Substitutions in a minibinder against a DUF4258 domain protein

The target was a DUF4258 domain-containing protein from an Anaerolineales bacterium, possibly a single domain of the full protein. Its binding site combined a helical surface with neighbouring loops, and the starting design was a helical minibinder of 88 residues.

Target sequence: MTKINFELIREKVREGDYEISVHATERMRRRGITLDHVENAIISGEIIERDPRARPFPKCIFWGFTVPKGESIHVVCSITPKSKVVTVYFPEEDEWARDRYRAGEL

Starting design: DIDWAGMALKIIQRQLKASGLEGALAEFDEIPEEYRRAADPGEYDRLARELIEMLERNSGGLSEREKERFRSEVRDLMALEARFRAEQ

In silico complex, binder last:
């Protein structure tokens, strides 16, 4: 069984060779999240969740930070058919502990 | 101050590269400044049409379905930014 290597998304983002959904763009605009924040979270952030069985396409979550405020952001990406930013958000305390663990899983 | 118009155009540039349309990127430099200065919905619509025309000139390797997807995404992104500017 071939495992999905979500780390490959980082290289695609470094190359500018990826898509960003209109939904993610709207969330970025409303929340003051820039493309630089998103790209940095993908290139240098931590993959905190991998869902290789997600529908319609396998997905993962990257954790990074805004600058200069230093706020945690989560960037949800799919990898097929092309690397794509699906959504972006600030992790909510009722769903995430320490910005990276799902609530109730510590 | 965040350059939201510039961000929207960079998102379109990412889409073009992901689709193998790097030739269209060469025509892109003039449109960003006009888009930043656009003041009304008619000007946003004109700029969206110009971007779509650039895509069509440079999209000979794409299927008609792929071309229609890009037309729709470019229009949606430009309309989104126009809506946010109107809310300011």

On the target, Val22, Thr25, Met28 and Leu35 offered packing surfaces among charged residues such as Glu19, Glu26, Arg29 and Glu39. The binder faced them with its first and fourth helices. All structures and changes in binding described here came from computer prediction, and none was measured. Each variant was built from, and compared with, the best design up to that point, called the template.

1. The variant p.Trp4Phe/p.Asn58His was expected to reduce affinity sharply. In the template, Trp4 of the binder's first helix lay against target Met28, Arg29 and Gly32, while Asn58 in the third helix had no lasting contact. The variant could not be placed on the target with confidence. Phenylalanine is smaller than tryptophan and may have covered this patch poorly, although the two substitutions were not separated.

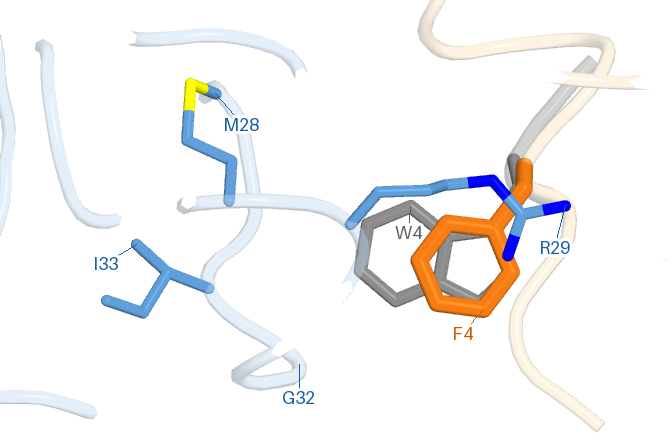
The p.Trp4Phe substitution beside target Met28, Arg29, Gly32 and Ile33, with the old side chain in gray, the new one in orange and target residues in blue. These views use one predicted model apiece and draw its polar contacts as dashes; only those that persist from model to model count as bonds in the text.

2. With p.Ala5Ser/p.Glu81Tyr, the design became a much poorer predicted binder. Binder Ala5 had no regular partner on the target, but Glu81 in the fourth helix had formed a salt bridge with target Arg29. Tyrosine cannot supply that negative charge, and serine favors a helix less than alanine does. Either might have mattered, and no reliable complex emerged to distinguish them.

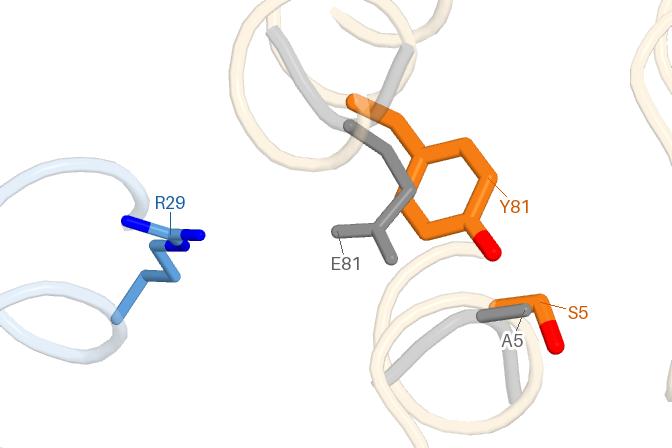
The p.Ala5Ser/p.Glu81Tyr substitutions, shown with target Arg29.

3. Introducing p.Met7Tyr/p.Lys10Tyr/p.Phe84Tyr was predicted to be strongly deleterious. Binder Met7 had rested on target Met28, Thr34 and Leu35, Lys10 on Leu35, and Phe84 on Glu26, Arg29 and Arg30. The variant's binding mode was uncertain. Rigid rings in place of the flexible methionine and lysine may have crowded the surface around target Leu35.

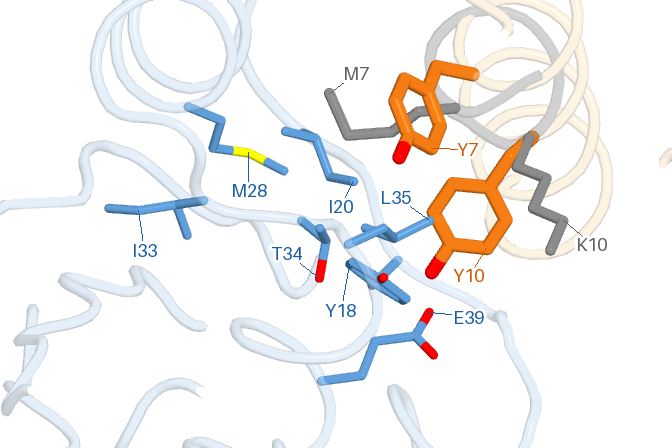
The p.Met7Tyr/p.Lys10Tyr substitutions laid onto the template's pose, near target Met28, Thr34 and Leu35.

4. The combination p.Trp4Phe/p.Gly6Ala/p.Gly23Ser gave a far poorer predicted binder. Neither binder glycine had touched the target consistently, whereas Trp4 had covered target Met28, Arg29 and Gly32. Again there was no dependable pose. A second large loss with phenylalanine, alongside different substitutions, pointed toward the missing tryptophan.

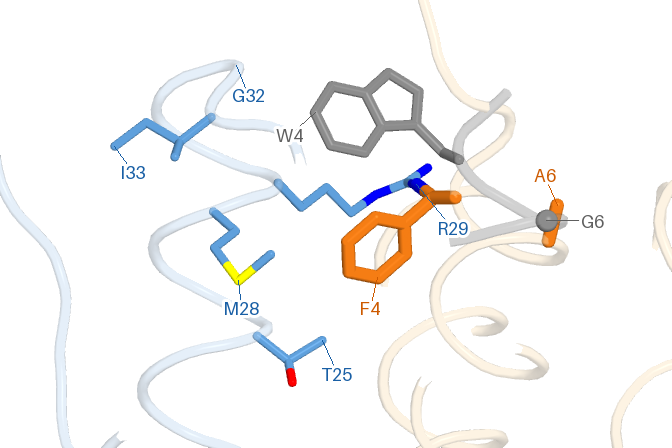
The p.Trp4Phe/p.Gly6Ala substitutions, with target Thr25, Met28, Arg29, Gly32 and Ile33.

5. The variant p.Lys10Glu/p.Ala18Ser/p.Pro32Arg was expected to enhance affinity greatly. Binder Glu10 leaned on target Leu35 as the lysine had. Like the alanine before it, binder Ser18 packed against target Tyr18 and made a backbone hydrogen bond to Lys82. Position 32, in the binder's second helix, stayed out of contact. Elsewhere, binder Arg14 gained a contact with target Leu35, and binder Lys17 lost one with target Asp17. These small shifts did not explain so large a gain. Removing a proline may have steadied the second helix, but no substitution could be credited alone. All three were carried forward in the new template.

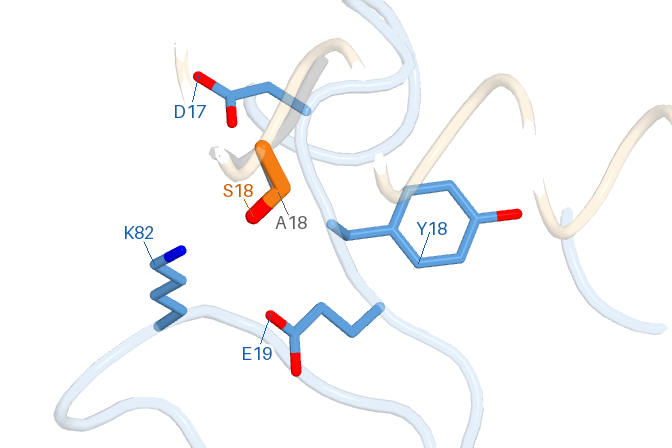
The p.Ala18Ser substitution beside target Asp17, Tyr18, Glu19 and Lys82.

6. Adding p.Gly23Ser/p.Ala48Arg was predicted to be beneficial. These positions, in the binder's second and third helices, had no persistent target contact before or after, so the effect was probably indirect. Binder Trp4 now reached target Thr34, Gln15 met Glu19, and Lys17 regained Asp17. In the fourth helix, Glu81 gave up its salt bridge to target Arg29, and Phe84 left Glu26 and Arg30. Replacing a flexible glycine may have helped the helices settle slightly differently. This variant became the template.

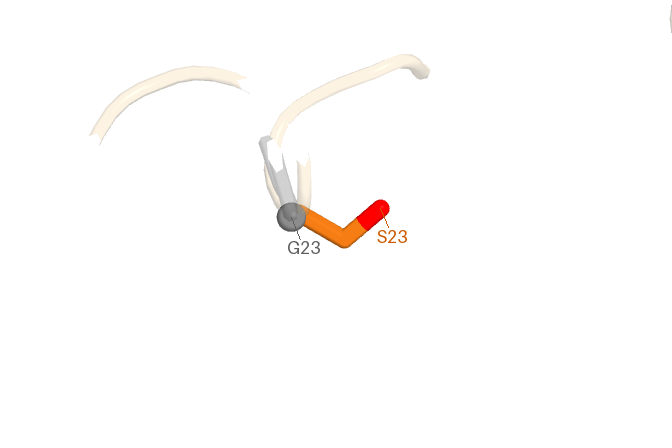
The p.Gly23Ser substitution, with no target residue near enough to be drawn.

7. For p.Met7Thr/p.Arg14Ile/p.Glu73Asp, the prediction was reduced affinity. Binder Thr7 lost methionine's hold on target Met28, Thr34 and Leu35. Ile14 packed on target Tyr18 and Leu35, but lacked arginine's contact with Gly16 and its salt bridge to Glu39. In the fourth helix, Glu73 had paired with target Lys84 while lying near the like-charged Glu19, and the shorter Asp73 only grazed Val22. Binder Ser18 gained a contact with target Asp17 and a hydrogen bond to the Tyr18 backbone, which apparently did not make up for the lost packing and charge pairs.

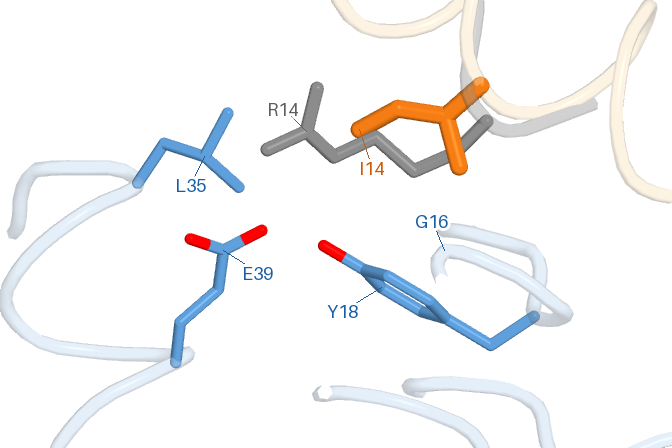
The p.Arg14Ile substitution among target Gly16, Tyr18, Leu35 and Glu39.

8. The pair p.Ile11Lys/p.Ser19Gln was predicted to be highly deleterious. Binder Ile11 had sat against target Ile20 and Thr25, while Ser19 only brushed target Lys82. No trustworthy complex was obtained. A likely reason was the cost of putting a charged lysine where a branched hydrocarbon side chain had met a largely nonpolar surface.

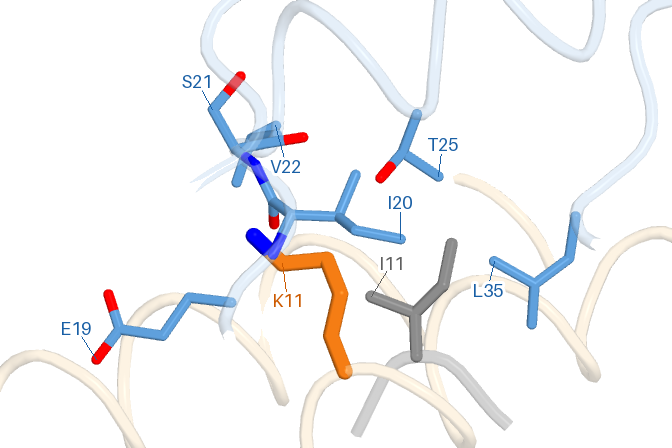
The p.Ile11Lys substitution laid onto the template's pose, near target Ile20, Val22, Thr25 and Leu35.

9. Making p.Met7Leu/p.Glu73Phe produced a much poorer predicted binder. Binder Leu7 kept target Met28 and picked up Thr25, but let go of Thr34 and Leu35. Phe73 rested on target Val22, and the salt bridge to Lys84 was gone. Binder Phe84 recovered target Glu26 and Arg30, but binder Lys17 lost its contacts with Glu15 and Asp17, and Ser18 no longer packed on Tyr18. The added hydrophobic contact seemed a poor exchange for a looser grip along the first helix.

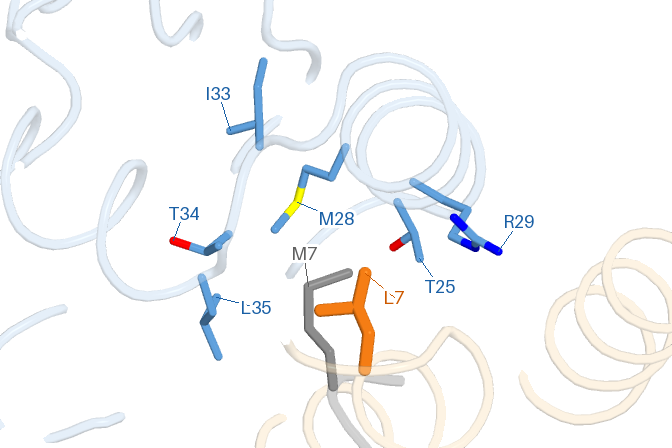
The p.Met7Leu substitution, with target Thr25, Met28, Thr34 and Leu35.

10. A large drop in affinity was expected from p.Ile11Met/p.Ser18Glu/p.Glu66Asp. Binder Ile11 had packed on target Ile20 and Thr25, Ser18 had lain by Tyr18 and Lys82, and Glu66 had no stable contact. The variant's placement was unresolved. Methionine kept position 11 nonpolar but changed its shape, and glutamate at 18 would have brought bulk and negative charge close to target Asp17 and Glu19. Either could have disturbed the fit.

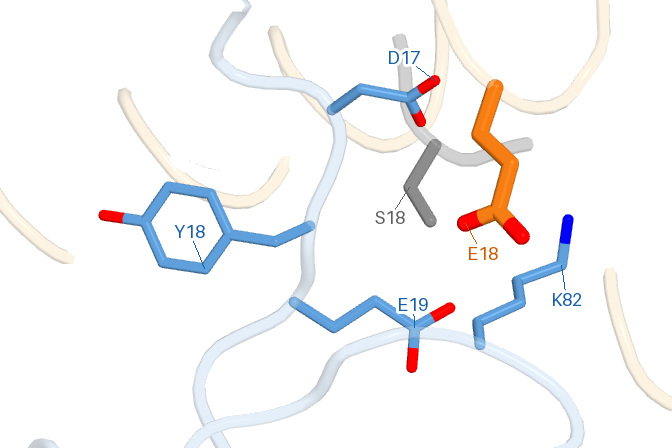
The p.Ser18Glu substitution laid onto the template's pose, beside target Asp17, Tyr18, Glu19 and Lys82.

11. The variant p.Trp4Tyr/p.Arg83Met was predicted to be severely deleterious. Binder Trp4 had spanned target Met28, Arg29, Gly32, Ile33 and Thr34, and tyrosine retained only Arg29. Met83 made no sustained contact where arginine had formed a salt bridge with target Glu26. The binder shifted on the target, and its Leu80 also lost Glu26. As with phenylalanine, a single ring seemed unable to stand in for the broad indole.

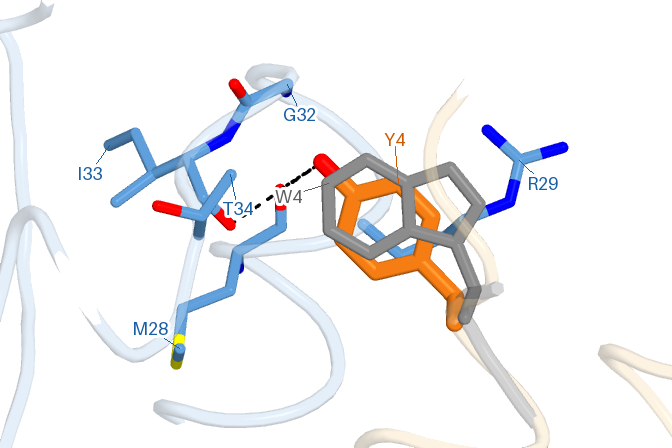
The p.Trp4Tyr substitution beside target Met28, Arg29, Gly32, Ile33 and Thr34.

12. With p.Lys17Asn/p.Arg83Glu/p.Glu87Tyr, affinity was expected to fall steeply. Binder Lys17 had hydrogen-bonded to the backbone of target Glu15 and packed on Asp17. In the fourth helix, Arg83 had paired with target Glu26, and Glu87 with Arg29. The new contacts could not be assigned reliably. Glutamate at 83 would have faced a like charge while tyrosine at 87 removed an attraction, plausibly unsettling that end of the helix.

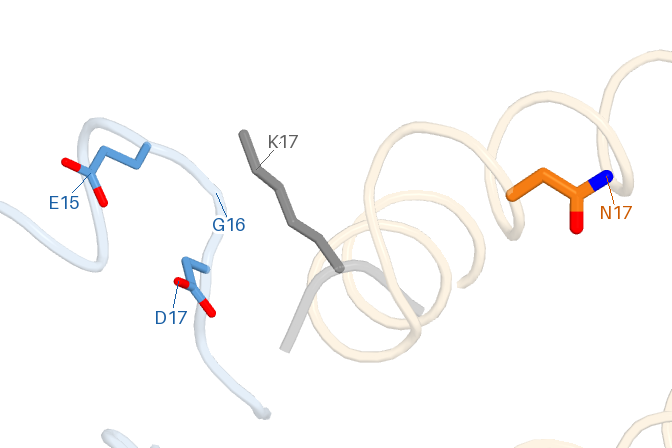
The p.Lys17Asn substitution laid onto the template's pose, near target Glu15, Gly16 and Asp17.

13. The set p.Arg14Gly/p.Gln15Thr/p.Phe84Tyr yielded a far poorer predicted binder. The binder moved to a different pose. Gly14 scarcely reached target Glu26, whereas arginine had engaged Gly16, Tyr18 and Glu39. Thr15 met target Val22 in place of glutamine's hydrogen bond to Glu19, and Tyr84 lost phenylalanine's packing on Thr25 and Arg29. Glycine removes the side chain and tends to weaken helices, making it a plausible contributor among the three.

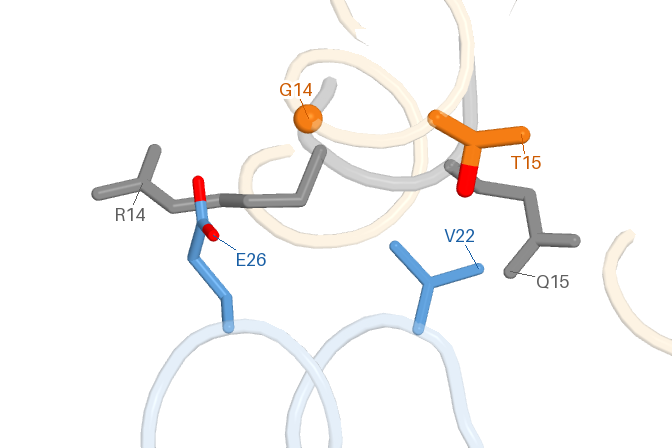
The p.Arg14Gly/p.Gln15Thr substitutions, with the template laid onto the new pose beside target Val22 and Glu26.

14. The variant p.Lys17Tyr/p.Arg83Ala was predicted to be roughly neutral. Binder Tyr17 lay against target Gly16 and Asp17, without lysine's hydrogen bond to the Glu15 backbone. Ala83 lost the salt bridge to target Glu26 and formed nothing in its place. Both polar interactions thus appeared dispensable, unless the ring's packing offset their loss. This also made tyrosine at position 4 the likelier cause of the drop in variant 11. The template was unchanged.

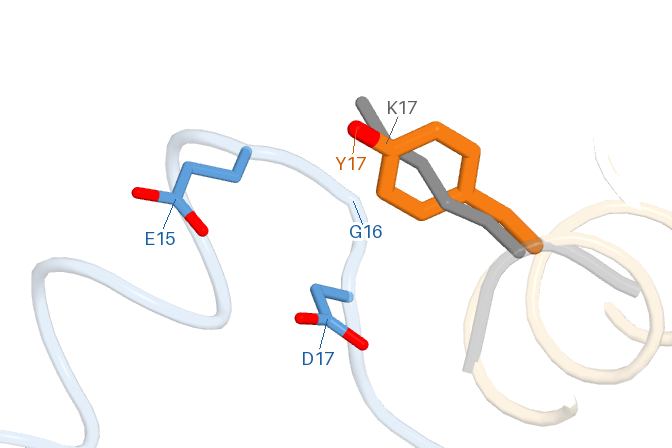
The p.Lys17Tyr substitution beside target Glu15, Gly16 and Asp17.

15. Combining p.Trp4Tyr/p.Glu73Phe/p.Asp76Ser was expected to reduce affinity drastically. These substitutions removed the binder's indole from the target surface around Met28 and Gly32, the charge that paired with target Lys84, and the aspartate that rested on Val22. No convincing pose remained. The first two had each appeared in a much poorer predicted binder already, so little could be learned about serine at 76.

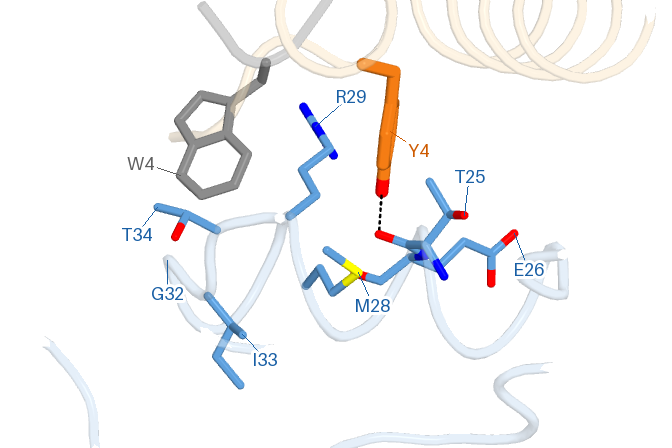
The p.Trp4Tyr substitution, with target Thr25, Met28, Arg29, Gly32, Ile33 and Thr34.

16. The variant p.Glu10Tyr/p.Lys17Asp/p.Ser18Lys was predicted to be strongly deleterious. Binder Glu10 had touched target Leu35, Lys17 had met Glu15 and Asp17, and Ser18 had fitted against Tyr18 and Lys82. The complex could not be modelled with confidence. Aspartate may have been repelled by target Glu15 and Asp17, and lysine may have been too long for position 18 and too near target Lys82. Tyrosine at 10 had also accompanied the loss in variant 3.

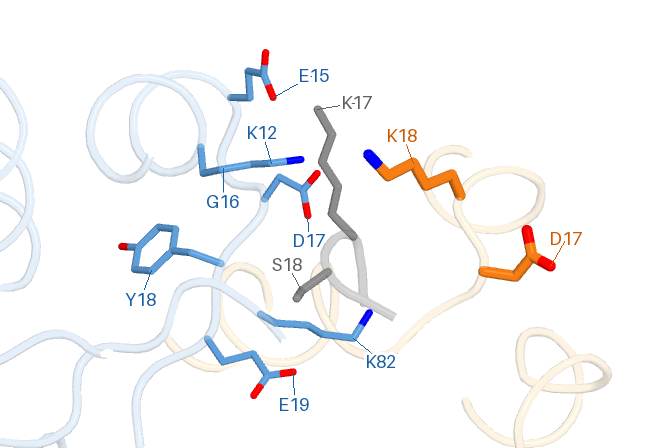
The p.Lys17Asp/p.Ser18Lys substitutions laid onto the template's pose, near target Glu15, Asp17, Tyr18 and Lys82.

The best design overall was variant 6, carrying p.Lys10Glu/p.Ala18Ser/p.Gly23Ser/p.Pro32Arg/p.Ala48Arg. It was a far better predicted binder than the starting design, and its interface was modelled with confidence.

Final design: DIDWAGMALEIIQRQLKSSGLESALAEFDEIREEYRRAADPGEYDRLRRELIEMLERNSGGLSEREKERFRSEVRDLMALEARFRAEQ

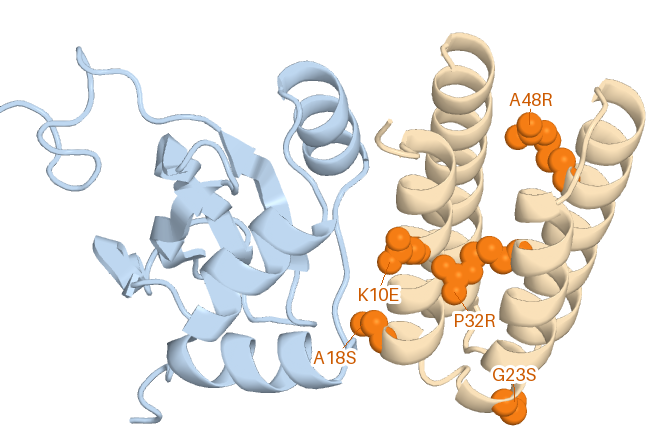
The whole final complex, with the target in pale blue, the binder in pale orange and side chains that differ from the start as orange spheres.

Because substitutions always came in groups, what this target wanted at each position remained an inference. Along the binder's first helix, the predictions favored a broad tryptophan at 4 over target Met28, Arg29 and Gly32, a flexible methionine at 7 reaching Thr34 and Leu35, and a branched isoleucine at 11 against Ile20 and Thr25. They also favored arginine at 14 for target Glu39 and a small residue at 18 beside target Tyr18. On the fourth helix, the best design kept Leu77, Leu80 and Phe84 on the surface around target Val22 and Thr25, with Glu73 and Glu87 pairing with target Lys84 and Arg29. Binder positions 17 and 83 tolerated tyrosine and alanine together.

The predictions argued against smaller rings at 4, tyrosine at 10 or 84, long charged side chains at 11 or 18, and acids at 17 or 83, where they would face the target's own acids. The gains came from variants that preserved the main packing residues and included changes outside the interface.